Substitutions in a minibinder against ribosome assembly factor Mrt4

The target was metazoan ribosome assembly factor Mrt4: MPKSRRDKKVSLTKTTKKGLEVKQNLIEELRKCVDTYKHLFIFSVANMRNSKLKDVRNAWKHSRFFFGKNKVMMVALGRGPSDEYKDNLHKVSKLLRGEVGLLFTNRTKQEVEGWFDQFKETDYARAGNKATFAVTLDAGPLEQFTHSMEPQLRQLGLPTALKKGVVTLISDYDVCKEGDVLTPEQARILKLLGFEMAEFKVSIRCLWNSETGEFQQLTEDSGTEHAEEEEEMSAEDD

The starting binder had 76 residues in three helices: SIRKDAREAKDELKKMLDKFEKMGFNVSSYRKEYDRYKDIAEKAYEKGDDKTIRRVMLLYMSIMFAFDRIEEELDQ

In silico complex, binder last:
């Protein structure tokens, strides 16, 4: 009896799609990618809007991305040295915290970093950040604000008044100096004025090499920043 | 807003599920997850729980990435 291609009994076979059930087997797919691609990266998606995630989907179709199910990803890679799928993958699993994704690719570290550098964005500084430049305001109209904003600006400490219905700064005002640790009020004033002092970019947490098993942590991820508590709607394999 | 982003992702995922069913695929496991995430998001909207709304948005996107992989395999 000739050997038939029907010996391929995998539920996701390409030989027929009619009646084929699409099964969600994330663990098998992750391990296949570990065996297939040269590099595995963890990157943060915490600052990505939906439009940026769509850009990632479109630009990296020949690589494989996984995110949204950290617990299942940890099981697939292994949580410790005794159950890891390949050498040092447990170190990758320990960095699967918060809003992150896995990228499997044959592209180099430089190519991956270079592409994600385009996602660098400025943003408004928050209380506790250091001001990166001084902001001062000269007395006079603040035409960017409607009259209804004047009480809020005064509550934040700006010396404002309404003159003929126009929000007007009655004296020169120093919002911040370079190097100041911003107060909540200063940060809010800077945001209302439109001054972006924080630079946010997509961070790559680590790189793992499938050929050598070498692990390299690329950014410091404080273990105290995101709660370690299990998310209630996580993975069906719980 | 995160609510707008989450609703857009939900609607796009629904379109992908409907597309794959028309192609003859049985997507019932994914449709079950879609319905569960939708119910969680509706409760989160009522409470103003933006953290949960964003997590649901990311879970919708994760499913869409899975379908992108399947489409690529079909095009091989």
């Amino acid at each position: 009896m000739p050997k038939s291609r029907r010996d391929k009994k995998v539920s996701l076979t390409k030989t027929t799609k009619k009646g084929l059930e699409v099964k969600q087997n994330l663990i098998e797919e992750l391990r296949k990618c570990v065996d297939t691609y040269k590099h595995l990266f963890i990157f943060s998606v915490a600052n990505m809007r939906n439009s940026k995630l769509k850009d990632v989907r479109n630009a990296w179709k020949h690589s494989r991305f996984f995110f949204g199910k950290n617990k299942v990803m940890m099981v697939a890679l292994g949580r410790g040295p005794s159950d890891e799928y390949k050498d040092n993958l447990h170190k990758v699993s320990k960095l699967l915290r918060g809003e992150v994704g896995l990228l499997f690719t044959n592209r180099t570290k430089q190519e991956v970093e270079g592409w994600f550098d385009q996602f660098k964005e400025t943003d408004y500084a928050r209380a506790g950040n250091k001001a990166t430049f001084a902001v001062t305001l000269d007395a006079g109209p603040l035409e960017q604000f409607t009259h209804s904003m004047e009480p809020q600006l005064r509550q934040l400490g700006l010396p404002t008044a309404l003159k003929k219905g126009v929000v007007t700064l009655i004296s020169d005002y120093d919002v911040c100096k370079e190097g100041d640790v911003l107060t909540p009020e200063q940060a809010r004033i800077l945001k209302l004025l439109g001054f972006e002092m924080a630079e946010f970019k997509v961070s790559i947490r680590c790189l793992w090499n499938s050929e050598t098993g070498e692990f390299q942590q690329l950014t410091e991820d404080s273990g105290t920043e995101h709660a370690e508590e299990e998310e209630e709607m996580s993975a069906e394999d719980d | 807003s995160i609510r707008k982003d989450a609703r857009e992702a939900k609607d796009e995922l629904k379109k992908m599920l409907d597309k794959f069913e028309k192609m003859g695929f049985n997507v019932s496991s994914y449709r079950k997850e879609y319905d569960r995430y939708k119910d969680i998001a509706e409760k989160a909207y009522e409470k103003g729980d933006d953290k949960t709304i964003r997590r649901v948005m990311l879970l919708y996107m994760s499913i869409m990435f899975a379908f992108d992989r399947i489409e690529e395999e079909l095009d091989q």

The site centred on target Phe65 and Phe67 and an adjacent helix bearing Asn50, Leu53, Lys54 and Arg57, with target Val22, Glu99 and Met233 around its edges. All structures and binding changes here came from computational prediction, and none was measured. Each trial was compared with the template, the best design up to that point. Residues are the binder's unless marked as the target's.

Trial 1 made S1W+Y30D in the starting binder. Ser1 had no lasting contact, while Tyr30 lay against target Val22 and Gln24. Predicted affinity was about the same. The binder shifted, with Trp1 reaching target Arg49 and Asp30 finding no partner, so gains and losses may have cancelled.

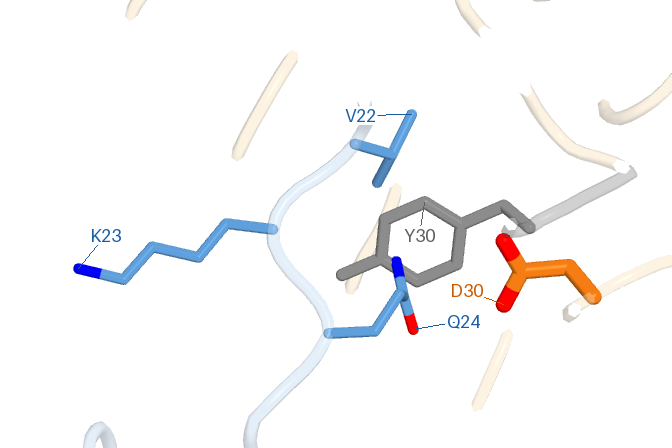
Y30D beside target Val22, Lys23 and Gln24, with the old side chain gray, the new one orange and target residues blue. Throughout, dashed lines are the polar contacts of just the one model drawn; the text goes by what most predictions agree on, which may be fewer bonds.

Trial 2 was D5T+F65D. Asp5 in helix 1 touched target Asn50, and Phe65 in helix 3 sat among target Val56, Arg57, Phe65 and Phe67. The pair was expected to reduce affinity greatly. No reliable bound structure emerged. Placing a carboxylate in a largely hydrophobic pocket was the likelier cause, although neither substitution was tested alone.

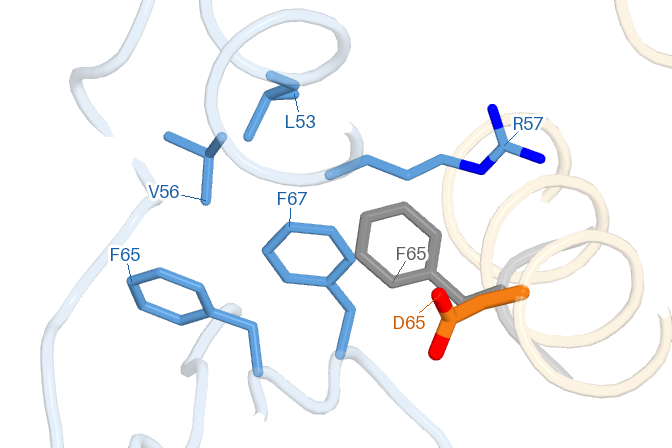
F65D among target Leu53, Val56, Arg57, Phe65 and Phe67.

Trial 3 combined D5E+E33H+Y37F. Asp5 rested on target Asn50, Glu33 in helix 2 formed a salt bridge with target Lys69, and Tyr37 grazed target Lys69 and Met233. Reduced affinity was predicted. Glu5 gained a salt bridge to target Arg49, but His33 and Phe37 had no stable contacts, and the binder moved. Losing the charge pair at position 33 may have outweighed the new one.

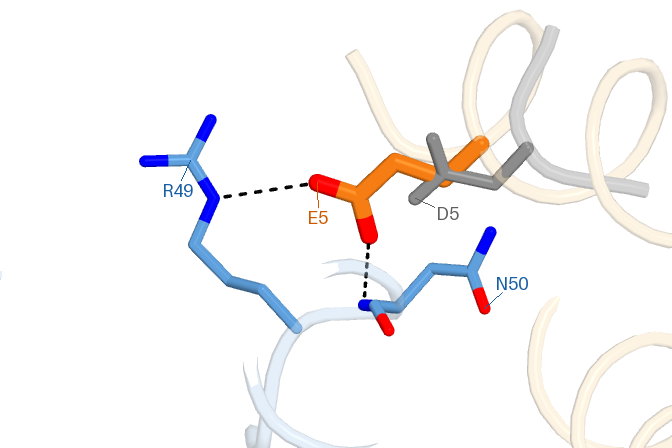
D5E near target Arg49 and Asn50.

In trial 4, N26D+L59S replaced loop residue Asn26, whose backbone bonded to those of target Leu20 and Val22, and Leu59 in helix 3, which touched target Gly68 and Met233. Affinity was expected to hold steady. The binder repositioned, Asp26 met target Thr15, and Ser59 lost contact, suggesting that the original contacts were dispensable.

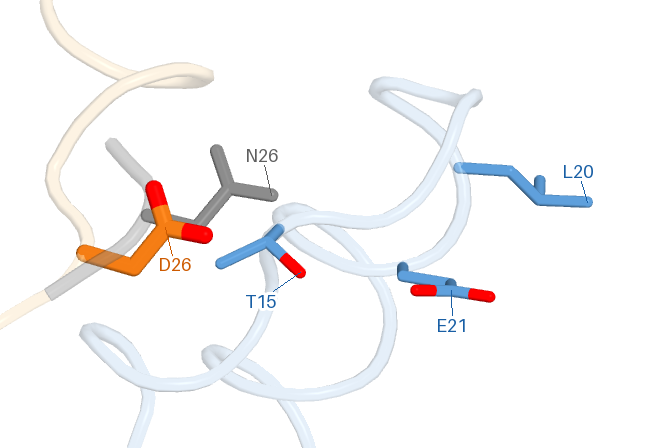
N26D with target Thr15, Leu20 and Glu21.

Trial 5 tested L58D+E73K in helix 3. Leu58 nestled against target Val45, Phe67 and Glu99, whereas Glu73 only brushed target Lys32. A large reduction in affinity was predicted, and the binder could not be placed with confidence. Asp58 probably removed hydrophobic packing while bringing a negative charge near target Glu99, though Lys73 may have contributed.

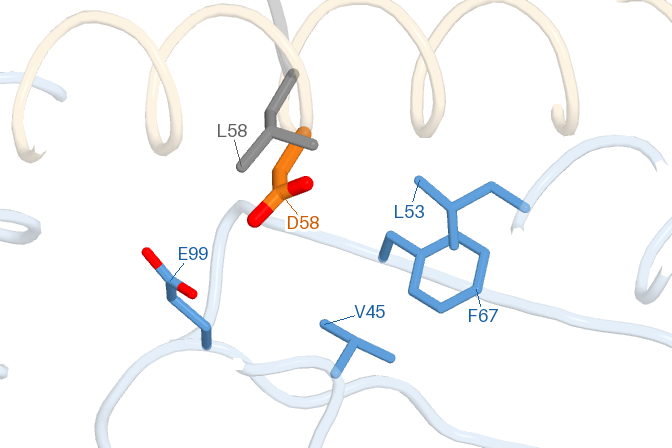
L58D among target Val45, Leu53, Phe67 and Glu99.

Trial 6, S62W+D68Q, also altered helix 3. Ser62 touched target Phe67 and hydrogen-bonded to its backbone, and Asp68 paired with target Arg57. These substitutions were expected to reduce affinity. Trp62 reached target Val22, Leu26, Phe67 and Lys69, but the binder shifted, and positions 12 and 68 both lost their salt bridges to target Arg57. The bulky indole may have pushed the binder out of register.

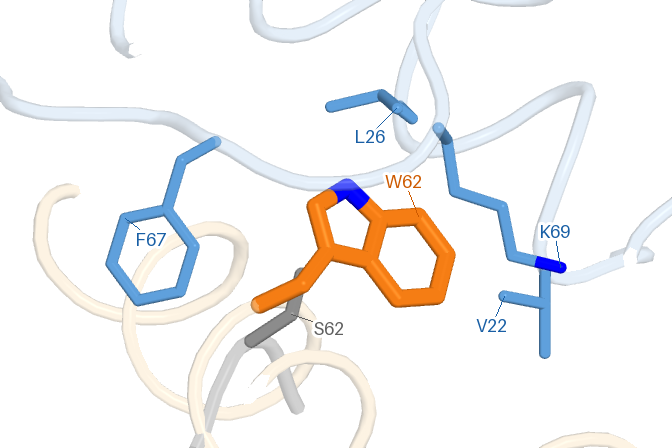
S62W with target Val22, Leu26, Phe67 and Lys69.

Trial 7 was G24W+R54A+E73Y. Gly24 and Glu73 made only glancing contacts, while Arg54 in helix 3 bonded to the backbone of target Val45, Ala46 and Met48 and paired with target Glu99. Predicted affinity fell. Trp24 gained a backbone hydrogen bond to target Leu20, but Ala54 and Tyr73 had no partners. Loss of the arginine's polar network was the most plausible reason.

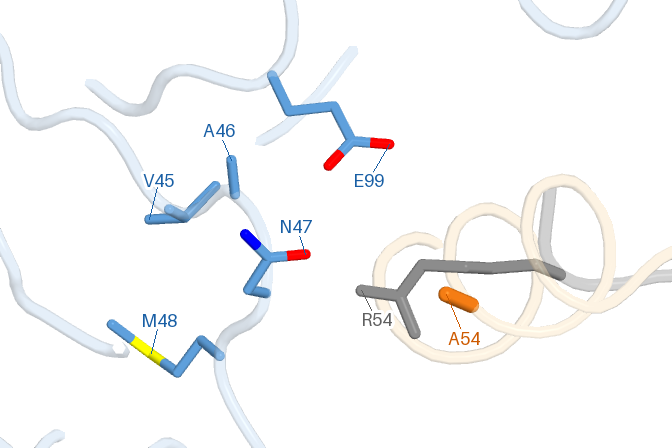
R54A near target Val45, Ala46, Asn47, Met48 and Glu99.

Trial 8 introduced N26D+M61K. Asn26 made backbone bonds with target Leu20 and Val22, and Met61 in helix 3 lay on target Leu53 and Phe67. The combination was expected to reduce affinity sharply, and it gave no dependable complex. Since N26D had been tolerated in trial 4, the likely cause was the charge of Lys61 on a nonpolar surface.

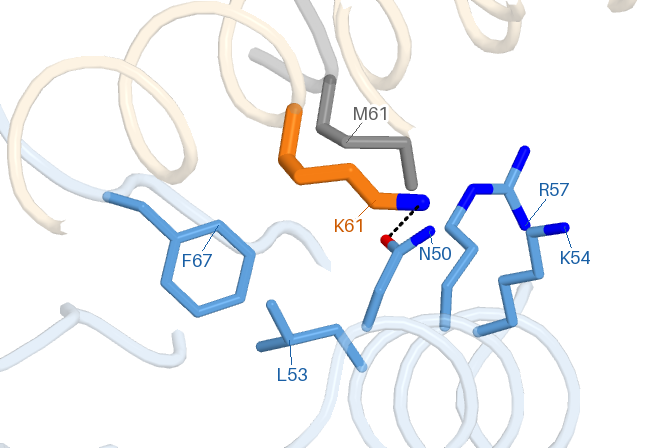
M61K among target Asn50, Leu53, Lys54, Arg57 and Phe67.

Trial 9 made L59F+E73D. Leu59 contacted target Gly68 and Met233, and Glu73 skimmed target Lys32. The prediction was for reduced affinity. Phe59 moved onto target Lys69 and Asp73 paired with target Lys32, but Phe25 and Asn26 lost contacts around target Glu21 and Val22. The accompanying shift of the binder may have cost more than the salt bridge returned.

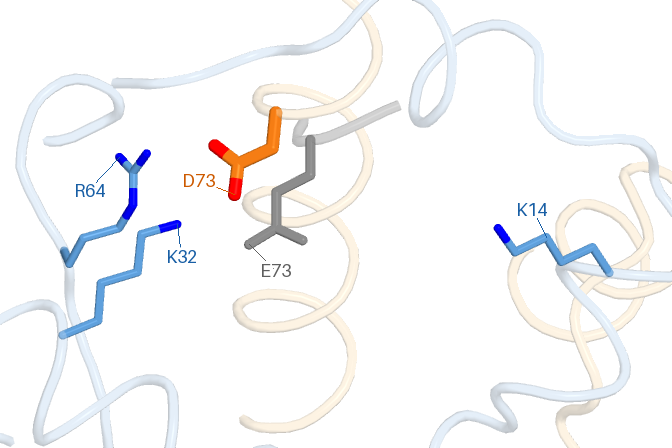
E73D with target Lys14, Lys32 and Arg64.

In trial 10, Y30L+R55K changed Tyr30 in helix 2, against target Val22 and Gln24, and Arg55 in helix 3, against target Met233. No appreciable change in affinity was expected. Both positions kept their partners, while Leu30 added target Lys23 and Lys55 paired with target Glu230. The replacements apparently filled much the same roles.

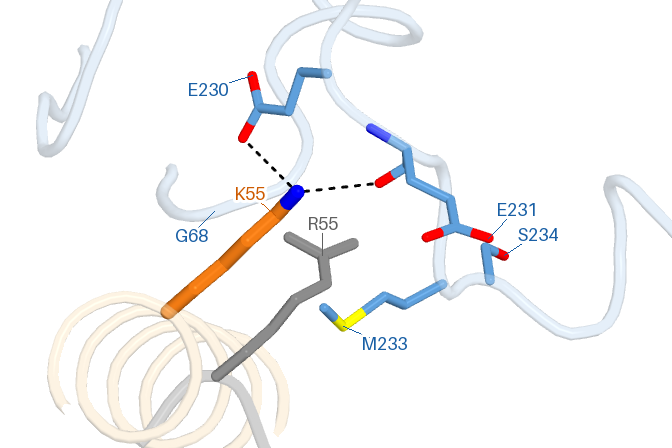
R55K near target Gly68, Glu230 and Met233.

Trial 11 combined M16Y+I40V+L59F. Met16 grazed target Arg57, Ile40 touched target Met233, and Leu59 touched target Gly68 and Met233. Predicted affinity stayed level. Tyr16 and Phe59 made only marginal contacts and Val40 none, while Arg36 picked up target Ala235 and Glu236. This edge of the interface seemed able to trade one contact for another.

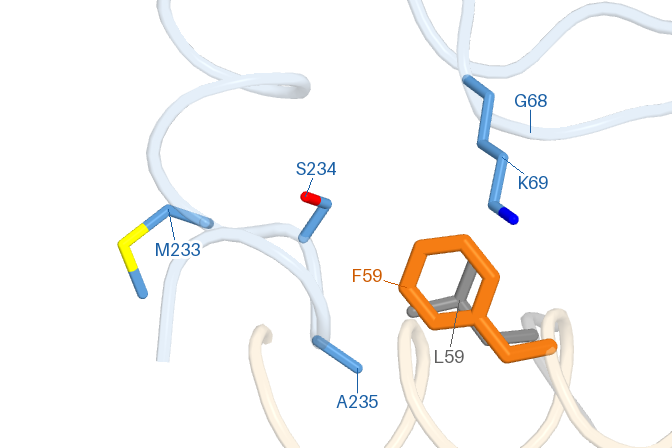
L59F beside target Gly68, Lys69 and Met233.

Trial 12 was S62L+F65V. Ser62 bonded to the backbone of target Phe67, and Phe65 occupied the pocket lined by target Val56, Arg57, Phe65 and Phe67. Affinity was expected to be much reduced, and no convincing binding mode was found. Valine may have been too small for the pocket, leucine too large for position 62, or both.

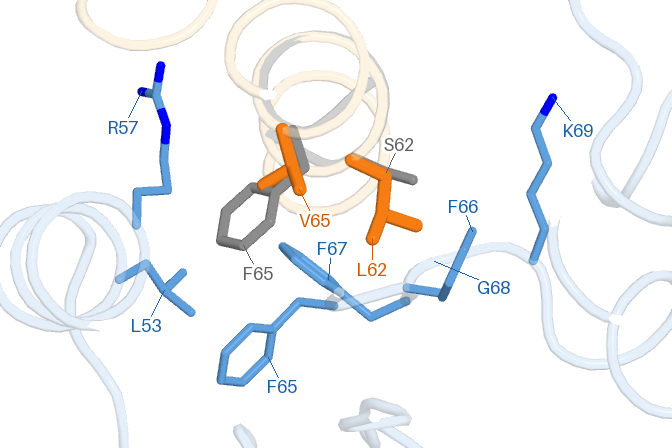
S62L+F65V laid onto the earlier design's pose, with target Leu53, Arg57, Phe65 and Phe67.

Trial 13 tested M64V+R69H in helix 3. Met64 scarcely reached target Arg57, and Arg69 lay against target Phe66 and the similarly charged target Arg64. The pair was expected to enhance affinity, and the variant became the template. Val64 settled against target Arg57, and His69 against target Arg64 and Phe65. Relief of charge repulsion was a plausible reason, but could not be separated from the valine's packing.

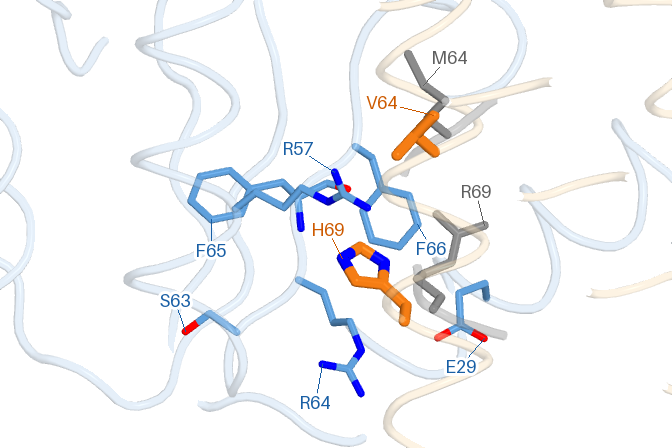
M64V+R69H with target Arg57, Arg64, Phe65 and Phe66.

Trial 14 added F25W+D75N to that template. Loop residue Phe25 touched target Leu20, and Asp75 had no regular partner. Enhanced affinity was predicted, and both substitutions were carried forward. Trp25 spread across target Thr16, Lys17, Leu20 and Val22, while Asn75 remained free. The larger ring probably helped, although removing a negative charge may also have mattered.

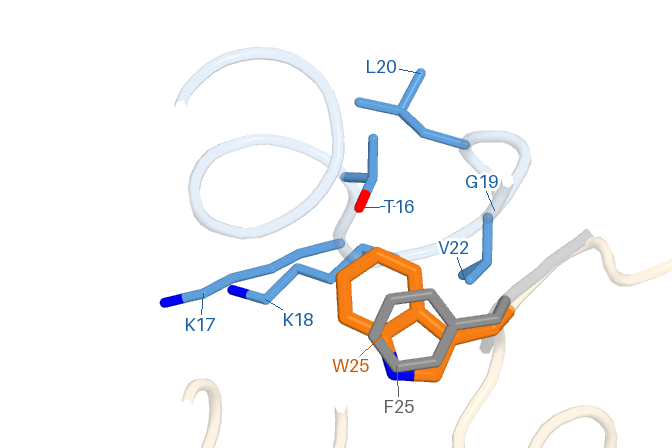
F25W with the old binder laid onto the new pose, beside target Thr16, Lys17, Leu20 and Val22.

Trial 15 made R54Q+R55K. In the current template, Arg54 lay against target Glu99, and Arg55 touched target Met233 and bonded to the backbone of target Gly68. The substitutions were expected to reduce affinity. Gln54 met target Asn47 and the backbone of target Met48 instead, and Lys55 kept only target Met233. Tolerance of R55K in trial 10 pointed to the lost charge at position 54, though that trial used an earlier template.

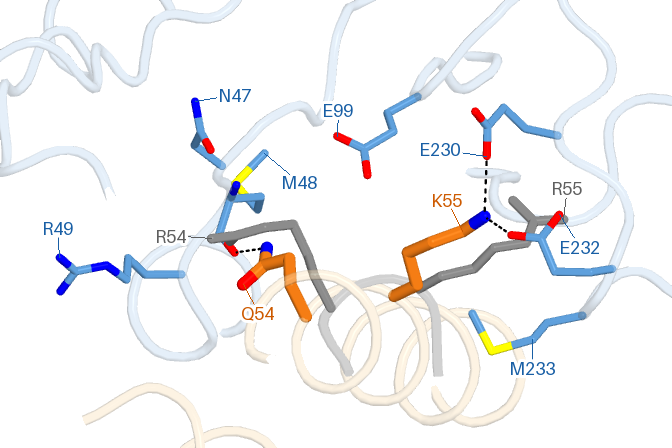
R54Q+R55K near target Asn47, Met48, Glu99 and Met233.

Trial 16 was D5Q+V56W. Asp5 now formed a salt bridge with target Arg49 and bonded to the backbone of target Asn50, while Val56 in helix 3 touched target Met233. Predicted affinity dropped steeply. Gln5 kept both neighbours but lost the salt bridge, and Trp56 met target Glu232. The lost charge or added bulk may have contributed, but the contacts did not explain so large an effect.

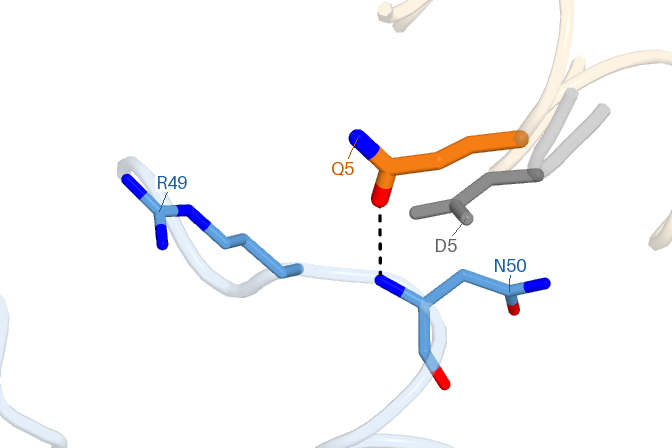
D5Q beside target Arg49 and Asn50.

Trial 17 combined A9T+D68Q+L74H. Ala9 in helix 1 brushed target Asn50, Asp68 formed a salt bridge with target Arg57, and Leu74 touched target Lys17. Together they were expected to enhance affinity, and all three were kept. Thr9 hydrogen-bonded to target Asn50, Gln68 stayed against target Arg57, and His74 lost contact. The binder shifted, pairing Glu12 with target Lys54 and bonding Tyr37 to target Lys69. These polar contacts may have supplied the gain, and the presence of D68Q here made Trp62 the likelier problem in trial 6.

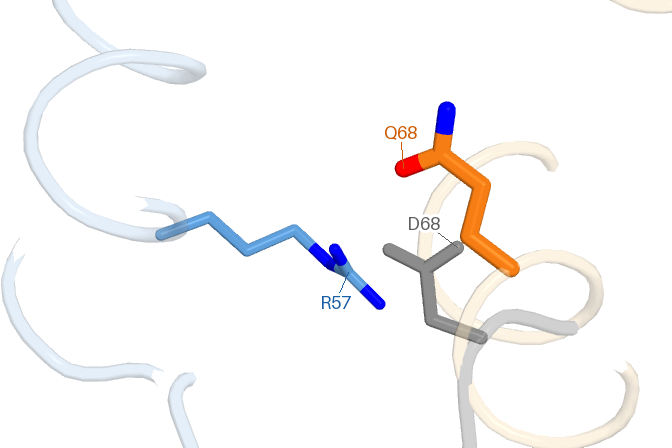
D68Q beside target Arg57.

The best design carried A9T+F25W+M64V+D68Q+R69H+L74H+D75N and was predicted to bind far better than the start, with a confidently modelled interface: SIRKDARETKDELKKMLDKFEKMGWNVSSYRKEYDRYKDIAEKAYEKGDDKTIRRVMLLYMSIVFAFQHIEEEHNQ

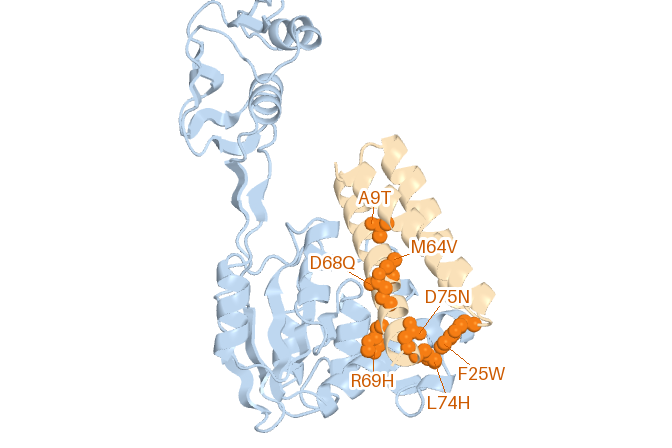
The whole final complex, with the target pale blue, the binder pale orange and side chains that differ from the start as orange spheres.

Overall, the predictions favored an interface carried by helix 3, with hydrophobic Leu58 and Met61 and aromatic Phe65 gathered around target Phe67, a small residue at position 62, and Arg54 facing target Glu99 and nearby backbone. Variants with a charge at 58, 61 or 65, a bulky side chain at 56 or 62, or no arginine at 54 all had lower predicted affinity, though each carried other substitutions too.

Around that core, the predictions favored Asp5 and Thr9 near target Arg49 and Asn50, and Val64 together with His69, which avoided placing an arginine beside target Arg64. Trp25 accompanied a gain, although its contacts did not persist in the final model. Position 68 did not appear to need a negative charge, and positions 26, 30 and 59 could accept quite different side chains.